The site considered here on Csl4, a subunit of the archaeal RNA-degrading exosome, posed a problem of mixed chemistry. Its strands and loops displayed aromatic and aliphatic side chains among acidic ones, so a binder had to cover a greasy surface while accommodating carboxylates that are costly to take out of water.

The target sequence was: MSVVPGTPLGTEEEYIPGANTVLEGSDIYASAVGEKNIREKVVRVNSKTNVPFMLKPGEVVVGRVAEIFEPVALIELQWRRDERGRQVWLPGYAVLHASNVKDAYVKNIHDEVKIGDLVRAKVVKIQRGDVELTVKERELGVLVAYCTKCRARMERKRGGFYCSNCEESEGRKIAEYGVEGFV

The starting design, a helical minibinder of 65 residues, was: DREEFIELYRAIRRSKNPEEAREIFSRFIRAFIRFRRAGSGDDPESRFIYRISRKIARAYLKKLQ

Structure prediction before any mutation:
């Protein structure tokens, strides 16, 4: 089904927002011209163009760690907020290099982020569609983490994350404005 | 598909400097994204791609030293 920007696609009760959609309140709208696609309750728009025109250096995005290839983490882009505060859901991937994690030397990026983590990051460079991120600033880093043993969502604690199921703590590069800044 | 990753592995191993290695690694990342989008699974081809991808990444890390 073909859609245009502003086409209603459903609600968060029905679907999870996906690429090329805008979430306003609980309502999901198309943000691009393309084909509506629903898979595993995720509604997205498959755009005719592959380049997200909305990203610029300096913008803050939320992404999920998809893979780790030392010294690089591959980040699946999720959303950014527009000037109205709406979640604009993004297509594509970005790269987080270990040198962009914190001001100190990072020996292994997998000590700072893990596959499945939700991260708040800033775009530092875009070149031919290749998006590079940083989480150096104190408000950037891991927002949500999952236990490496049992995969349960962990509780945010000062200085880290805690799995109540395994009764163990795990360190990350933490976004210090944690859950109150749900970007 | 398999051939592209084999060539990327050979290329990164032959690279002469970190800048050349970074460019090859960028090509690898784009190829890996295409592989993921094509529906990677637990079949022998997917297992090979993951295995060689780790080799590519380790070779890249050595070039950055």

Every structure and binding outcome described here came from prediction, and nothing was measured. Each variant was made from the best design so far and compared with it.

The first variant combined F25V and A57F and was predicted to be severely damaging. Binder Phe25, on helix 2, had rested against target Val72, and binder Ala57, on helix 3, against target Phe69. Afterward, the binder could not be placed reliably. Valine may have left a gap, or the new phenylalanine may have crowded the target ring, but the two effects could not be separated.

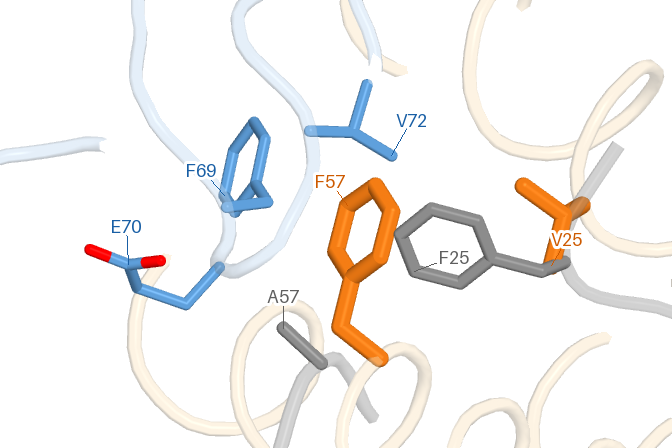
The F25V and A57F mutations near target Phe69, Glu70 and Val72, with old side chains in gray, new ones in orange and target residues in blue. In every panel, a dashed line is a polar contact in that particular model; a bond that most other predictions lack is treated as absent in the text.

With F32A, predicted affinity decreased sharply. The binder's Phe32 had reached from helix 2 to target Glu67 and Phe69, and without that ring no dependable binding mode emerged. A methyl group was probably far too small to fill the space.

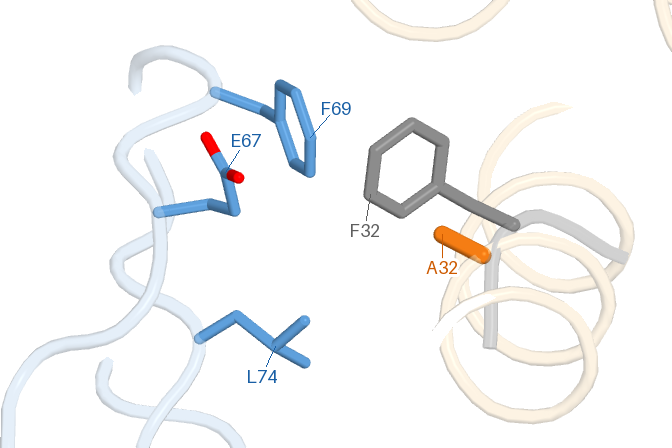
The F32A mutation beside target Glu67, Phe69 and Leu74.

F28D was computed to be highly unfavorable. Binder Phe28, also on helix 2, had made an aromatic contact with target Phe69, whereas the aspartate variant had no well-defined position on the target. The mutation presumably both removed nonpolar surface and put a charge where it would be poorly solvated.

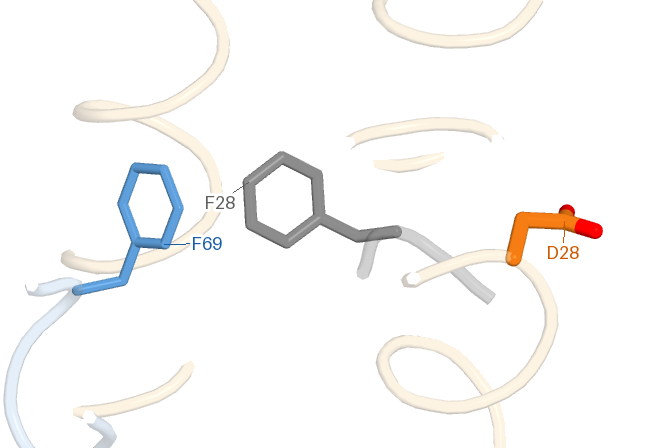
The F28D variant laid onto the earlier design's pose, with target Phe69.

Together, F28Y and I29V were predicted to destabilize the complex greatly. Next to the contact between binder Phe28 and target Phe69, binder Ile29 had only grazed target Phe69, Leu74 and Val95. The new arrangement was too uncertain to interpret. A buried hydroxyl or a lost methyl group could have been responsible, although both changes look conservative on paper.

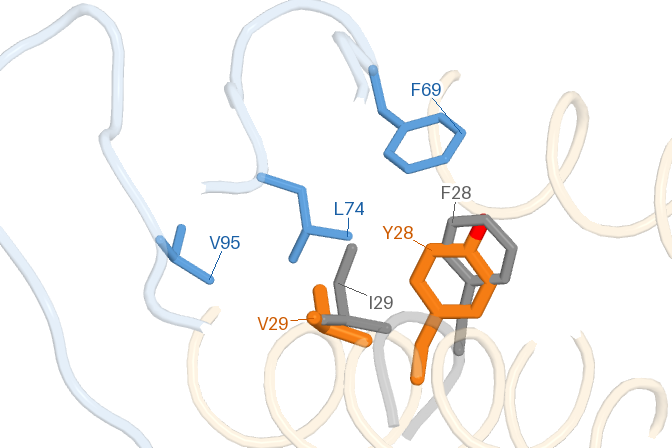
The F28Y and I29V mutations with target Phe69, Leu74 and Val95.

S53L was predicted to be damaging. The small Ser53 on binder helix 3 had sat against target Phe69, and the leucine variant could not be positioned with any certainty. Leucine ordinarily suits an aromatic neighbor, so the likely difficulty was a lack of room.

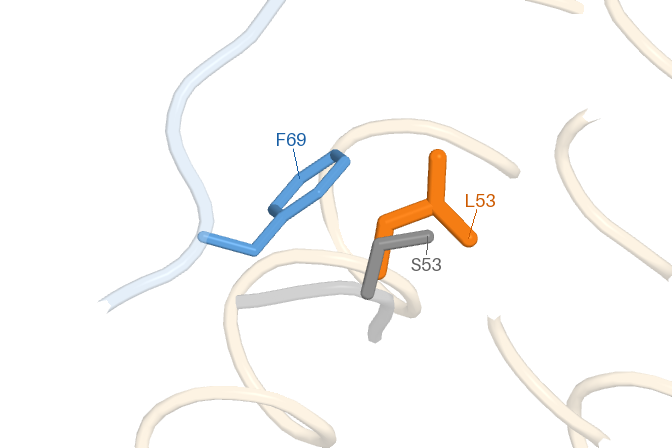
The S53L mutation next to target Phe69.

R36Y left predicted affinity about the same. Arg36, on binder helix 2, had formed a salt bridge with target Glu67. The tyrosine lay instead against target Ala66 and Tyr93, and binder Arg37 also gained contact with that Tyr93. The added packing seemed to offset the lost ion pair, and the mutation was not kept.

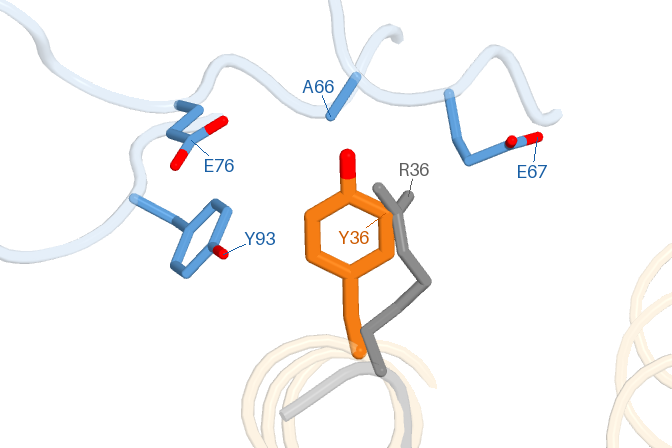
The R36Y mutation among target Ala66, Glu67, Glu76 and Tyr93.

F32L was computed to be unfavorable. Leucine preserved the binder's contact with target Phe69 but lost the one that Phe32 had made with target Glu67, and a new contact between binder Arg36 and target Tyr93 did not compensate. The penalty was milder than with alanine, suggesting that aliphatic bulk did part of the ring's job but lacked its reach.

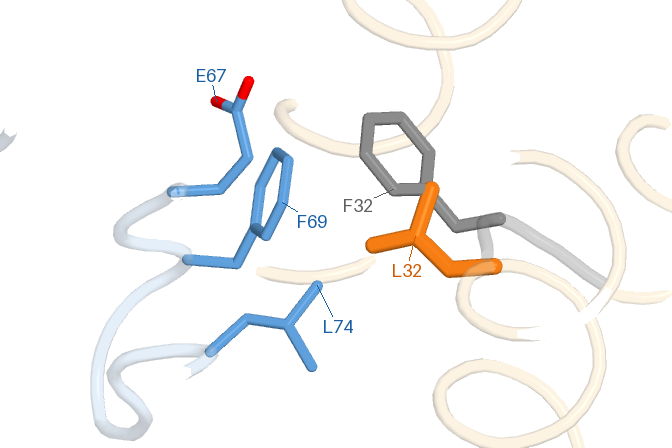
The F32L mutation with target Glu67, Phe69 and Leu74.

Pairing I29P with I33W caused a large decrease in predicted affinity. On binder helix 2, Ile29 had lightly brushed the target, while Ile33 had nestled against target Leu74 and Tyr93. No trustworthy complex was obtained for the variant. Proline lacks the amide hydrogen that a helix needs, and tryptophan may have been too bulky, so either could have disrupted this face.

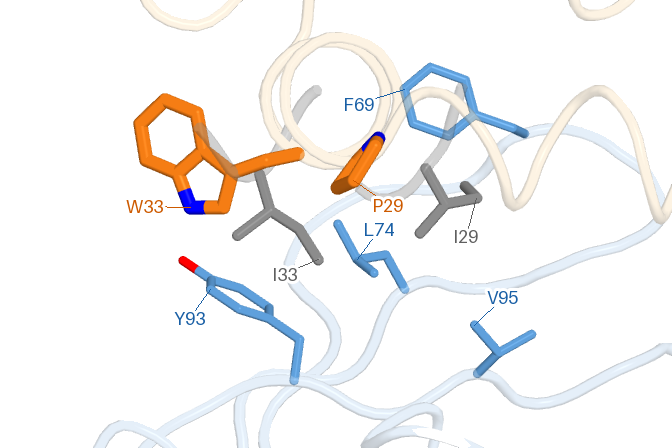
The variant carrying I29P and I33W laid onto the earlier design's pose, with target Phe69, Leu74, Tyr93 and Val95.

The combination of R30Y and S53V was predicted to be very damaging. Arg30, on binder helix 2, had formed a salt bridge with target Asp130, and binder Ser53 had adjoined target Phe69. The variant's placement was unclear. Tyrosine could not supply the charge, and valine, like leucine before it, may have been too large at position 53, but neither mutation was tested alone.

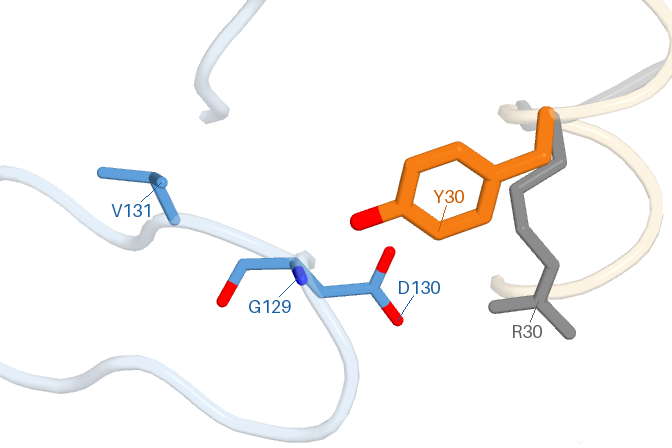
The R30Y mutation near target Gly129, Asp130 and Val131, with the variant laid onto the earlier design's pose.

I33V was predicted to be tolerated, with no clear gain or loss. Valine touched target Leu74 and Tyr93 just as the binder's isoleucine had, so the extra methyl group appeared dispensable. Isoleucine was retained.

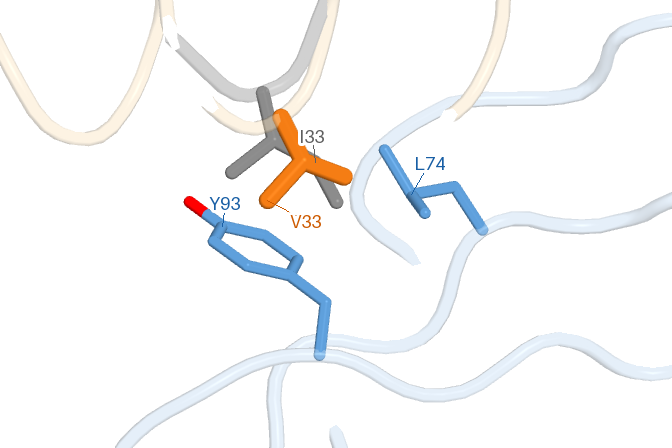
The I33V mutation beside target Leu74 and Tyr93.

S26Y was computed to be neutral. Ser26, on binder helix 2, had made a hydrogen bond to target Asp130, whereas tyrosine leaned on that aspartate and on target Val95. A polar interaction was apparently traded for packing of similar worth, and the starting sequence remained the best design so far.

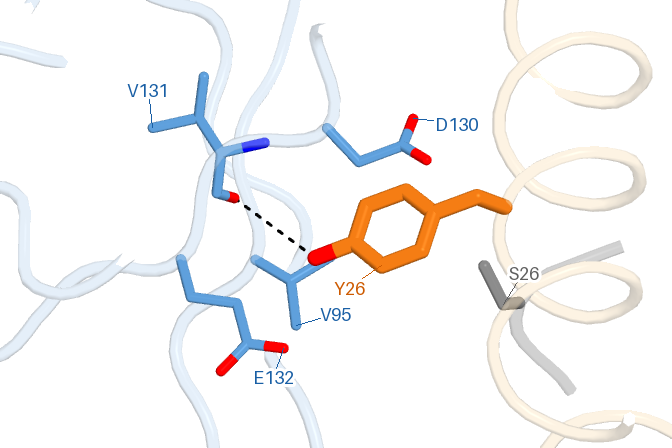
The S26Y mutation with target Val95, Asp130, Val131 and Glu132.

F32Y was predicted to stabilize the complex. Binder Tyr32 kept the phenylalanine's contacts with target Glu67 and Phe69, added a hydrogen bond to that glutamate and reached target Leu74. Binder Arg54 also gained a salt bridge to target Glu67. Taken with the alanine and leucine results, this suggested that the position needed a full ring and benefited from a polar tip facing the carboxylate. This variant became the best design so far.

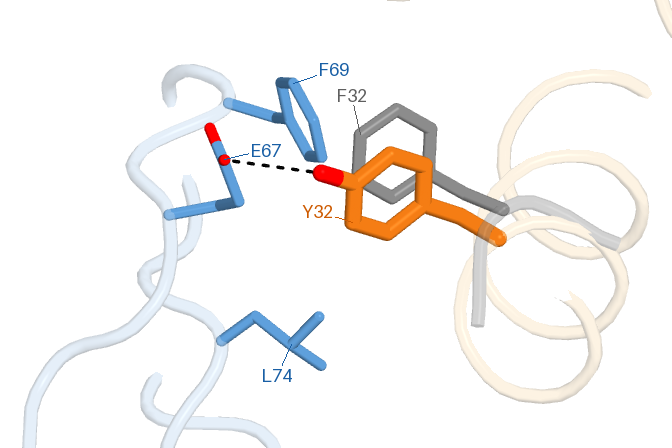
The F32Y mutation alongside target Glu67, Phe69 and Leu74.

On that background, R37D with Y50I was computed to be unfavorable. Arg37, on binder helix 2, had lain against target Tyr93, and Tyr50, on binder helix 3, had made marginal contact with target Glu67. Neither replacement engaged the target consistently. A short, negative aspartate may have suited this acidic site poorly, though the loss of the tyrosine could also have mattered. Both mutations were dropped.

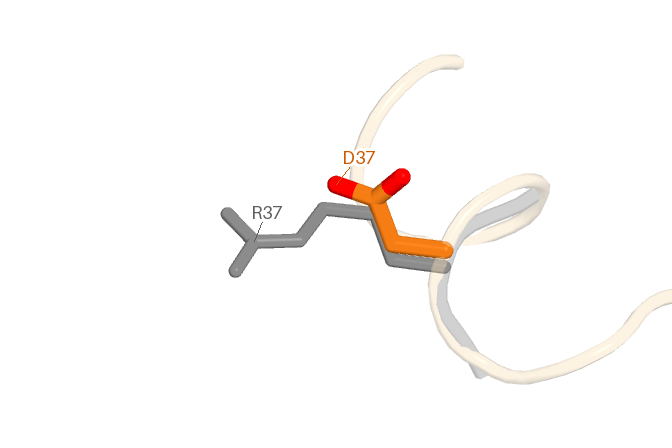
The R37D mutation, with the old binder laid onto the new pose and no target residue close enough to be drawn.

With Y50K and A57S, predicted affinity increased. Binder Lys50 made no persistent contact where tyrosine had skimmed target Glu67. Binder Ser57 stayed against target Phe69, as alanine had, and added a hydrogen bond to the backbone of target Glu70. Serine plausibly offered a polar group while remaining small enough to fit, but lysine might also have helped through longer-range attraction to the acidic surface. The two were carried forward together.

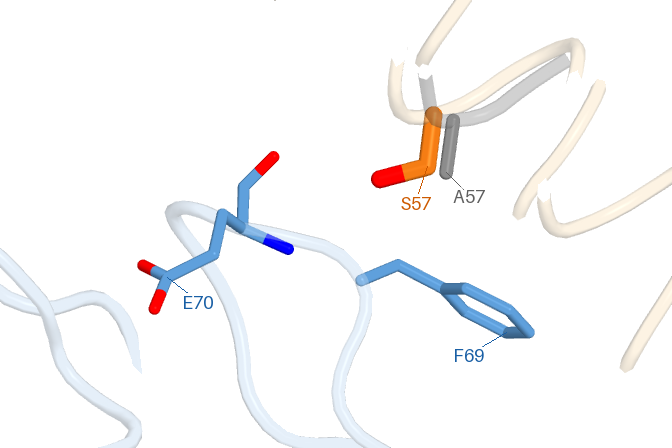
The A57S mutation next to target Phe69 and Glu70.

R36L was predicted to be advantageous. In the best design so far, binder Arg36 had paired with target Glu67 and touched target Tyr93. Leucine gave up the salt bridge but kept the tyrosine contact, and binder Ile29 settled against target Val72 and Leu74. As R36Y had suggested, the ion pair was replaceable. Leucine may have allowed closer seating, particularly with binder Tyr32 now available to the glutamate, although the different backgrounds prevented a direct comparison with R36Y. The mutation was kept.

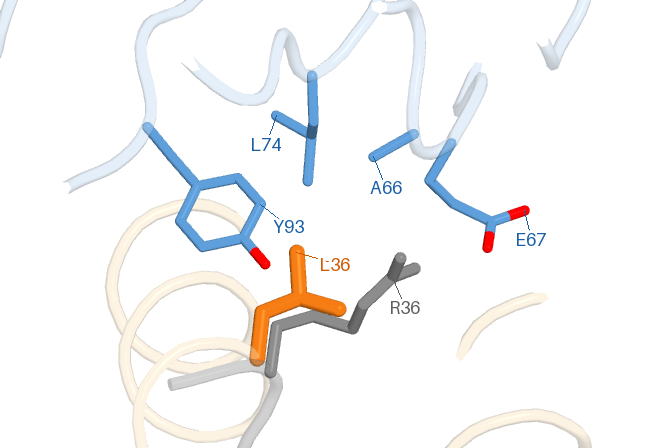
The R36L mutation among target Ala66, Glu67, Leu74 and Tyr93.

R37E together with I52V made no appreciable difference to predicted affinity. Binder Glu37 lay against target Tyr93 as arginine had, while position 52 on binder helix 3 had no lasting target contact with either side chain. Glutamate's extra methylene may explain why it held a contact that aspartate had lost, though the accompanying mutations and backgrounds differed. Neither change was adopted.

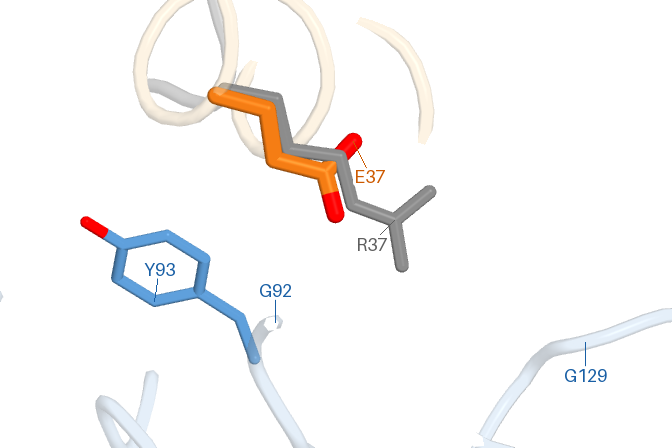
The R37E mutation near target Gly92, Tyr93 and Gly129.

The best design overall therefore carried F32Y, R36L, Y50K and A57S. It was computed to be far more favorable than the starting design, and its interface was predicted with confidence.

Its sequence was: DREEFIELYRAIRRSKNPEEAREIFSRFIRAYIRFLRAGSGDDPESRFIKRISRKISRAYLKKLQ

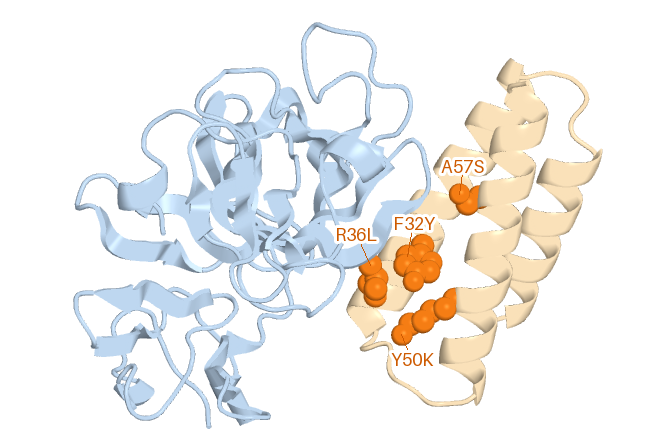
The whole final complex, with the target in pale blue, the binder in pale orange and the side chains that differ from the start as orange spheres.

The predictions favored a binder that enclosed target Phe69 between two helices. Binder Phe25, Phe28, Ile29 and Tyr32 supplied large, mostly nonpolar surfaces from helix 2, while the small Ser53 and Ser57 approached from helix 3. The clearest preference was at binder position 32, where tyrosine both covered hydrophobic surface and hydrogen-bonded to target Glu67. The backbone hydrogen bond from binder Ser57 was not evident in the final complex, so small size was the safer lesson at that position.

Around this center, the predictions favored aliphatic side chains facing target Leu74 and Tyr93, with isoleucine or valine at binder position 33 and leucine at 36. At binder position 37, a side chain long enough to reach target Tyr93 seemed to matter more than its charge. At the edges, binder Tyr60 and Leu61 covered target Pro71 and Glu70, respectively, and binder Arg30 lay against target Asp130, though no longer as a salt bridge.

The changes to avoid, according to the predictions, were shrinking the ring at binder position 32, putting a carboxylate at 28 and adding bulk at 53. A smaller residue at 25, a hydroxyl at 28, proline at 29 and large aromatics at 33 or 57 were also suspect, although each was seen only alongside another mutation. Overall, the predictions favored close nonpolar packing around target Phe69, with polar groups placed where the target offered them a partner.